Design review: a minibinder for Advenella phosphinothricin acetyltransferase

Target sequence: MTDFCRVRPATAQDISAIAQIYAWHVLHGIATFEETVPDREQMLERFVHITTQGYPYIVAEKDGEIIGYAYASSFRPRVAYRYTVENAIYLRHDLGRMGAGSLLLAELIRLCEAGPWRQMIAVIGNSANTASIGVHRKAGFEMIGTLPATGFKHGQWVDTVLMQRPLSGGAQTLPDNISTAAPSHTD

Starting binder, 67 residues: GLSPKERAEANLQEMKEDLQTMQRLLAKMENSPQAGKLRKQIARLKGIIAQAQGAYDELMREYLAAQ

The two are predicted to dock like this:
């Protein structure tokens, strides 16, 4: 098998590689609407914020190199959204398709199902990104809708695609108050 | 580019700067549940820095002794 990669929890030692991957997407891609490249300190602070609140943050590694990363975070800050996460997945731009996105998404879902969350939202820039939409659909996401021309980057209007899947019992069961170790959203 | 020595030194300095950042964040967290998790991350990073510093010091000792 020539395309095997390993997915594992991220650590602070991964932040340089993560920042390099993200910087390319900030400068040249449309997967993020951010336009100013965060420095290393800002990326580390984001990592600490995500991981200390109990969200998964993972990397894909091949031949000793970080080839992609993913994390979950709060979908929205209001407390009523505390059982809903948004995913984020970023891959190195200079590598061909290796299935790393599918592996990262599968592991992120698995880790989030071990947590308290009941819904995962994917927010995908560019409605023409059929590869990302396809990967999410195969992972059990359903198309919710397309918000036309809600982003503007590189001199172009960019659509926002929303996809969603249940986690664990989804809406079929209520959260277990006794076992909740959910990140706090009551700030 | 950086020589192997310079690369090792840059990596150590980078981890020490990361430690300073994490310690500043910890000071802002007071008694939150997040503080416990961050203390564990800090302890882990301190161990990694100590091991990397020791390995670097040993290699430099061997290099200088071979001069």
């Amino acid at each position: 098998m020539t395309d095997f990669c390993r997915v594992r929890p991220a650590t602070a030692q991964d932040i340089s590689a993560i920042a390099q991957i993200y910087a390319w997407h900030v400068l040249h891609g449309i997967a993020t609407f951010e336009e100013t490249v965060p420095d290393r300190e800002q990326m580390l602070e984001r990592f600490v914020h995500i991981t200390t609140q109990g969200y998964p943050y993972i990397v894909a590694e091949k031949d000793g190199e970080i080839i992609g990363y993913a994390y979950a975070s709060s979908f929205r800050p209001r407390v009523a959204y505390r059982y809903t996460v948004e995913n984020a997945i970023y891959l190195r731009h200079d590598l061909g398709r290796m299935g790393a996105g599918s592996l990262l998404l599968a592991e992120l879902i698995r880790l989030c199902e071990a947590g308290p969350w009941r819904q995962m939202i994917a927010v995908i820039g560019n409605s023409a990104n059929t590869a990302s939409i396809g990967v999410h659909r195969k992972a059990g996401f359903e198309m919710i809708g397309t918000l036309p021309a809600t982003g503007f980057k590189h001199g172009q209007w960019v659509d926002t695609v929303l996809m969603q899947r249940p986690l664990s019992g989804g809406a079929q069961t209520l959260p277990d108050n006794i076992s909740t170790a959910a990140p706090s959203h009551t700030d | 580019g950086l020589s192997p020595k310079e690369r090792a030194e840059a990596n150590l300095q980078e981890m020490k700067e990361d430690l300073q950042t994490m310690q500043r964040l910890l000071a802002k967290m007071e008694n939150s549940p997040q503080a416990g998790k961050l203390r564990k991350q800090i302890a882990r990073l301190k161990g990694i820095i100590a091991q990397a510093q020791g390995a670097y010091d040993e290699l430099m000792r061997e290099y200088l002794a071979a001069q």

The site on this phosphinothricin acetyltransferase is mostly helical. One target stretch runs from Arg40 to Gln53, with charged residues at one end (Arg40, Glu41, Glu45), hydrophobic ones in the middle (Leu44, Val48) and polar ones at the other end (Thr51, Thr52, Gln53). Target Ala12, Gln13 and Ser16 lie alongside. The binder meets this surface with two helices and the loop between them.

All structures and effects here are computed by a prediction model, and none is measured. Each trial makes its swaps in the parent sequence, the best design up to that point, and is compared with it.

Trial 1. Leu19Ile/Thr21Phe changes the binder's first helix, where Leu19 has no regular partner on the target and Thr21 rests against target Leu44. The predicted effect on affinity is detrimental, and the parent sequence stands. Ile19 stays clear of the target, while the Phe21 ring spreads across target Glu41, Leu44 and Glu45. In the binder's loop, Gln34 loses touch with target Gln53. The wider footprint at position 21 does not translate into a gain, and the contacts offer no clear reason.

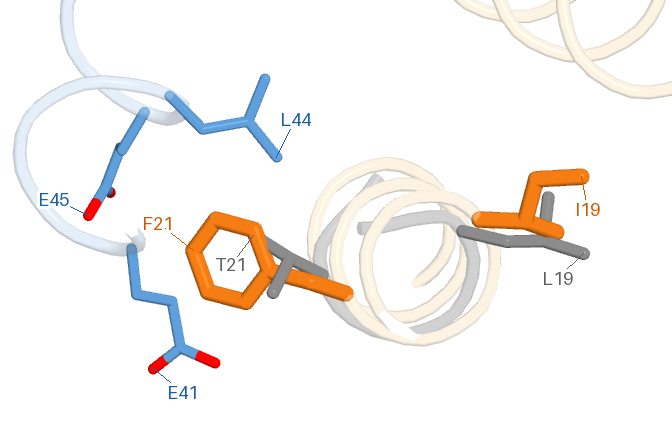
Thr21Phe and Leu19Ile near target Glu41, Leu44 and Glu45, with old side chains in gray, new ones in orange and target residues in blue. Here and below, any dashes link polar atoms that lie close in one sampled model; a bond that most other predictions lack is treated as absent in the text.

Trial 2. Thr21Phe/Ile48Thr replaces the threonine beside target Leu44 and a second-helix isoleucine that leans on target Gln13. The pair is predicted to reduce affinity for the target and is dropped. Phe21 covers the same target residues as before, but Thr48 only grazes Gln13. A smaller, more polar side chain may give up useful packing there, although the cost cannot be assigned to either swap alone.

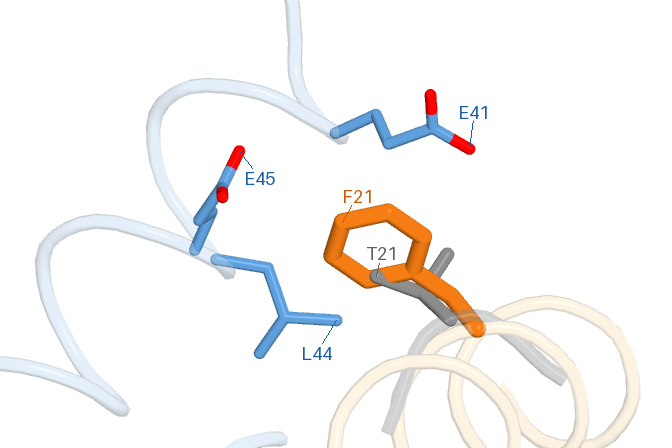
Thr21Phe beside target Glu41, Leu44 and Glu45.

Trial 3. Gln34Asp/Leu38Met alters the loop glutamine that lies against target Thr52 and Gln53, and the second-helix leucine that touches target Val48. The variant is predicted to be a far weaker binder than the parent sequence, which is retained. The model finds no reliable placement for it, so there are no new contacts to read. Aspartate is shorter than glutamine and brings a charge to an uncharged patch, which could be costly, but this remains conjecture.

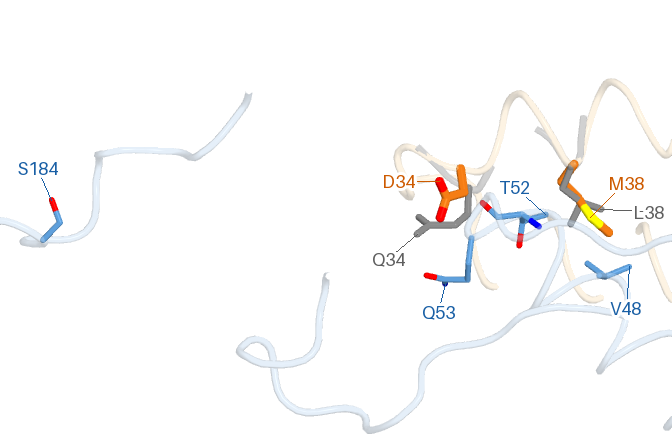
Gln34Asp and Leu38Met with target Val48, Thr52, Gln53 and Ser184.

Trial 4. Glu14Leu/Leu45Met takes out a well-connected first-helix residue: Glu14 hydrogen bonds to target Ser16 and both lies along and forms a salt bridge with target Arg40. Leu45, in the second helix, just brushes target Gln13. With these swaps introduced, binding is expected to stay about the same, so the parent sequence stays. Leu14 keeps only the packing against Arg40, Met45 lightly touches target Ala12 and Gln13, and binder Met22 leaves target Val48. The polar bonds of Glu14 appear dispensable, perhaps because such bonds gain little when they compete with water.

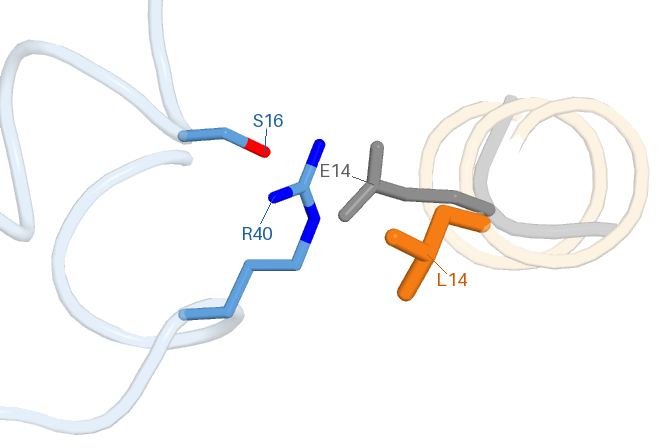
Glu14Leu next to target Ser16 and Arg40.

Trial 5. Lys37Arg/Leu38Ala changes neighbors in the second helix, which contact target Thr52 and Val48 respectively. Little or no effect on affinity is expected, and neither swap is kept. Arg37 hydrogen bonds to the backbone of target Thr52 and lies against it and Gly54. Ala38 no longer reaches Val48 and only skims Thr52. Binder Thr21 and Gln34 gain hydrogen bonds to target Glu41 and Thr52 respectively, while Gln34 leaves target Gln53. The new bonds may offset the lost hydrophobic contact, or neither may matter much.

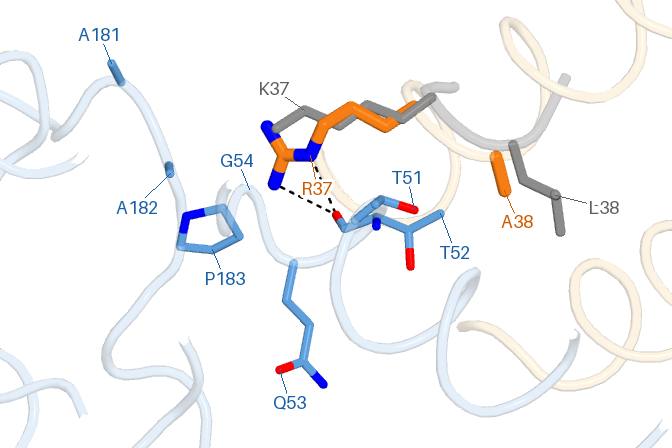
Lys37Arg and Leu38Ala near target Thr51, Thr52, Gln53 and Gly54.

Trial 6. Leu45Phe/Ile48Val varies two second-helix residues facing target Gln13, which Leu45 touches lightly and Ile48 more fully. The substitutions are predicted to be roughly neutral for affinity and are not adopted. Phe45 settles against target Ala12 and Gln13, and Val48 of the binder keeps the Gln13 contact. Binder Met22 trades target Val48 for Ala12 and Leu44, and binder Gln34 loses target Gln53. Packing seems to be redistributed without a net benefit.

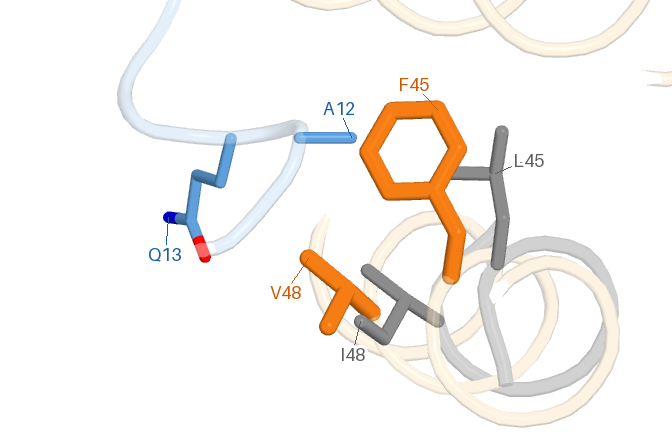
Leu45Phe and Ile48Val facing target Ala12 and Gln13.

Trial 7. Asp18Ala/Thr21Ile replaces two first-helix residues that touch target Leu44, with Asp18 also forming a salt bridge to target Arg40. Set against the parent sequence, this variant is the weaker binder in the prediction, and it is discarded. Ile21 contacts target Glu41 as well as Leu44, but Ala18 has no bond to Arg40 and hardly reaches Leu44. Losing both roles of Asp18 is a plausible cause, though the trial does not isolate it.

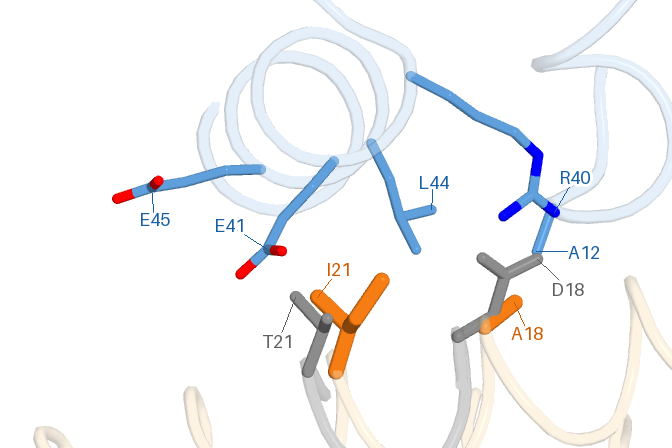
Asp18Ala and Thr21Ile with target Ala12, Arg40, Glu41, Leu44 and Glu45.

Trial 8. Glu14Met/Arg24Lys targets two charged residues of the first helix. Glu14 bonds to target Ser16 and Arg40, and Arg24 pairs with target Glu41. The computed verdict for binding is essentially no change, leaving the parent sequence in place. Met14 lies along Arg40 without polar bonds, and Lys24 holds no lasting contact. Both salt bridges go at no evident cost. As in trial 4, a nonpolar side chain against Arg40 seems sufficient at position 14.

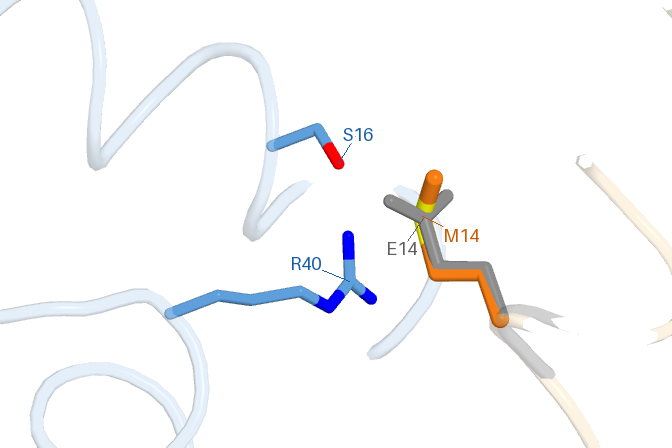
Glu14Met next to target Ser16 and Arg40.

Trial 9. Asp18Glu/Ile48Met lengthens the acid that contacts target Arg40 and Leu44, and puts an unbranched side chain in place of the isoleucine at target Gln13. The predicted effect on affinity is strongly detrimental, and the pair is rejected. Met48 still meets Gln13. Glu18 lies against target Ala12 and Leu44 but forms no salt bridge, and binder Glu17 pairs with Arg40 instead. Although the charge is conserved, the extra methylene may misplace the carboxylate near a nonpolar surface. A contribution from Met48 cannot be excluded.

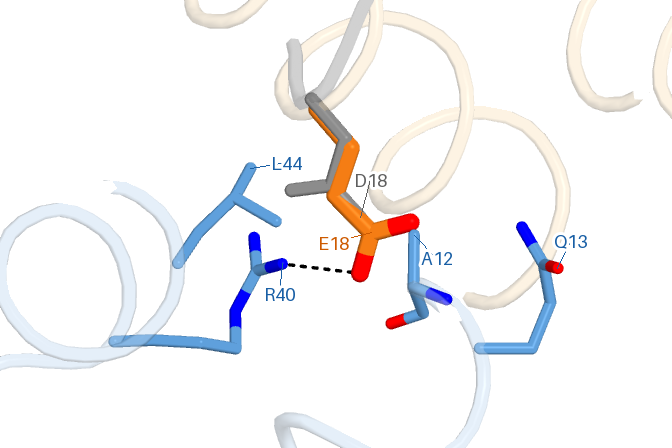
Asp18Glu among target Ala12, Gln13, Arg40 and Leu44.

Trial 10. Thr21Phe/Gln41Pro replaces the threonine at target Leu44 and a second-helix glutamine that hydrogen bonds to target Thr51. The pair is predicted to enhance affinity for the target, and the variant becomes the parent sequence. The binder shifts on the site. Phe21 spans target Glu41, Leu44 and Glu45, and Pro41 sits against target Thr52. Binder Arg44 now contacts Thr52 and hydrogen bonds to its backbone, and binder Met22 adds target Leu44. Binder Leu25 leaves target Glu45, and binder Gln34 leaves target Thr52 and Gln53. Phe21 has the same partners as in trials 1 and 2, so the difference probably involves Pro41. Proline lacks a backbone NH and tends to distort helices, so it may reseat the second helix. Whether it would help without Phe21 is untested.

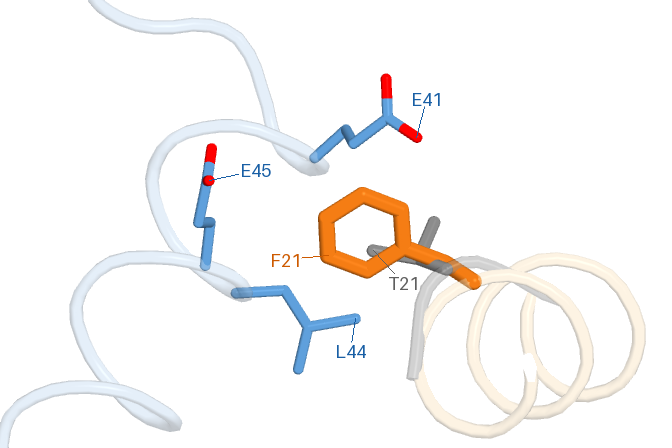
Thr21Phe against target Glu41, Leu44 and Glu45.

Trial 11. Asp18Asn/Leu19Ile removes the charge from the residue that contacts target Arg40 and Leu44, and changes its neighbor, which is out of regular reach of the target. The variant is predicted to bind neither more strongly nor more weakly than the parent sequence, and is set aside. Asn18 hydrogen bonds to Arg40 and keeps Leu44. Ile19 gains no partner, while binder Met22 picks up target Ala12. Taken with trials 7 and 9, this suggests that length and a polar link to Arg40 matter more at position 18 than charge does.

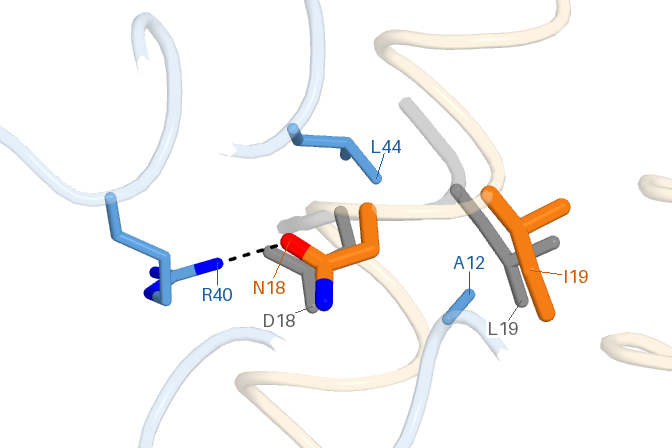
Asp18Asn and Leu19Ile near target Ala12, Arg40 and Leu44.

Trial 12. Leu19Ile/Leu38Met changes one leucine in each helix, and neither has a consistent target contact in the current pose. With both swaps in place, the modelled verdict for binding is improvement, and this becomes the parent sequence. Neither new side chain engages the target, so the contacts do not explain the gain. An effect on packing within the binder is possible. Leu38Met was also part of the large predicted loss in trial 3, so its value may depend on the surrounding sequence.

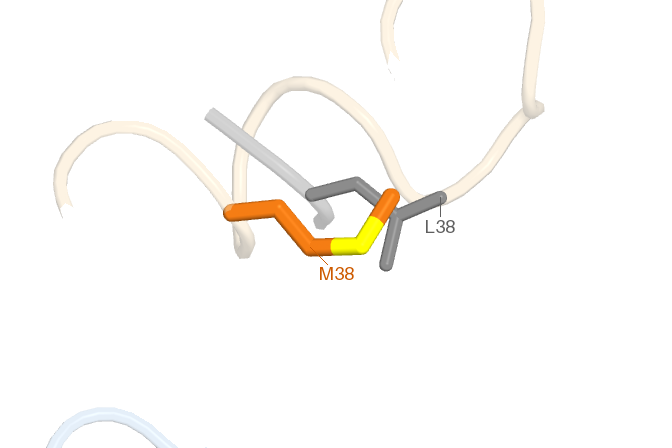
Leu38Met, with no target residue close enough to be drawn.

Trial 13. Phe21Tyr/Met22Ser makes two central first-helix residues more polar. Phe21 covers target Glu41, Leu44 and Glu45, and Met22 contacts target Leu44 and Val48. The predicted effect on affinity is severely detrimental, so the parent sequence is kept. The binder adopts a different pose, with Tyr21 against target Gln53 and Ser22 hydrogen bonded to the backbone of target Thr52. Both have left the hydrophobic patch, which suggests that nonpolar bulk at one or both positions anchors the helix there.

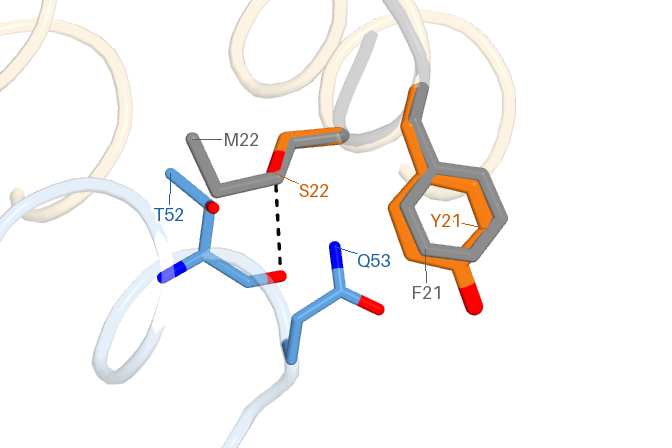
Phe21Tyr and Met22Ser with target Thr52 and Gln53, the old binder laid onto the new pose.

Trial 14. Asp18Gln/Met22Tyr enlarges two residues that share target Leu44. Asp18 also pairs with target Arg40, and Met22 also touches target Val48. The substitutions are predicted to reduce affinity sharply and are not carried forward. No trustworthy pose emerges, so any explanation is tentative. Glutamine has the extra length of the glutamate in trial 9, and a rigid tyrosine ring may not fit where flexible methionine does.

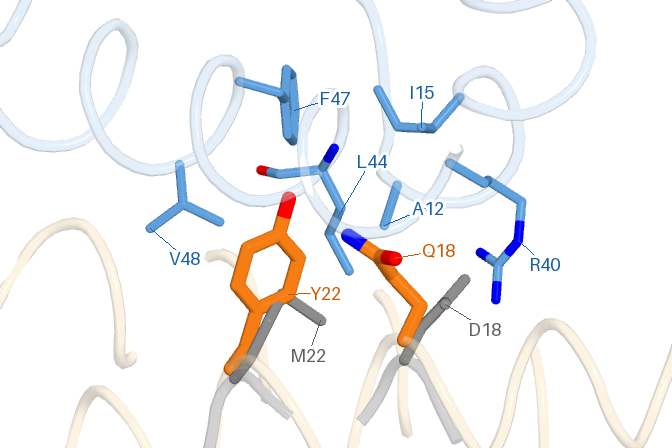
Asp18Gln and Met22Tyr laid onto the earlier design's pose, near target Ala12, Arg40, Leu44 and Val48.

Trial 15. Met15Asp/Pro41Leu replaces a first-helix methionine that grazes target Gln13 and the proline at target Thr52. This variant is expected to be a weaker binder than the parent sequence, which stands. Asp15 still grazes Gln13 and Leu41 still meets Thr52, so the contacts leave the loss unexplained. Proline's effect on the backbone may be missed, or aspartate, a poor helix former, may unsettle the first helix.

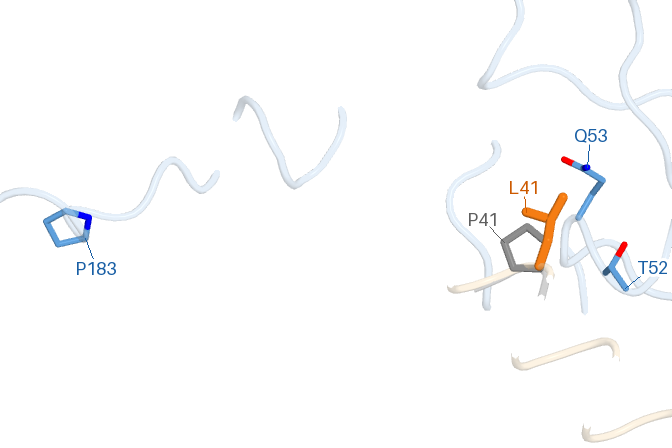
Pro41Leu near target Thr52, Gln53 and Pro183.

The best design is the one from trial 12, carrying Leu19Ile/Thr21Phe/Leu38Met/Gln41Pro. It is predicted to bind far better than the starting binder, and its modelled interface is confident.

Final sequence: GLSPKERAEANLQEMKEDIQFMQRLLAKMENSPQAGKMRKPIARLKGIIAQAQGAYDELMREYLAAQ

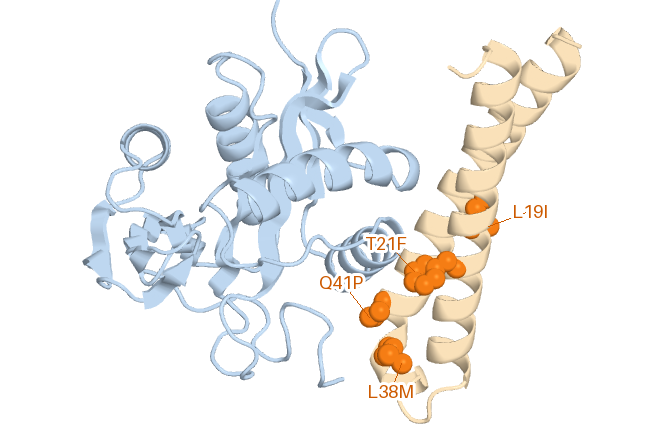
The whole final complex, with the target in pale blue, the binder in pale orange and the side chains that differ from the start as orange spheres.

The predictions favor a binder that covers target Leu44 and Val48 with nonpolar side chains, here Phe21, Met22 and Leu25 from the first helix and Leu45 from the second. Phe21 is favored only in designs that also carry Pro41. At position 18 they favor a short polar residue, aspartate or asparagine, that bonds to target Arg40 while touching Leu44. Target Thr52 is met by binder Pro41 and by a backbone hydrogen bond from binder Arg44. Further along the second helix, Gln51 contacts target Thr11 and hydrogen bonds to target Gln13, which Ala55 also touches, but neither position is tested. Ile19 and Met38 are favored as a pair despite lying off the interface, whereas the salt bridges from Glu14 and Arg24 appear optional.

The predictions argue against shortening or lengthening position 18, putting serine or tyrosine at 22, introducing aspartate at 15 or 34, and replacing Pro41 with leucine. Each warning comes from a paired swap, so it identifies a suspect without proving the cause.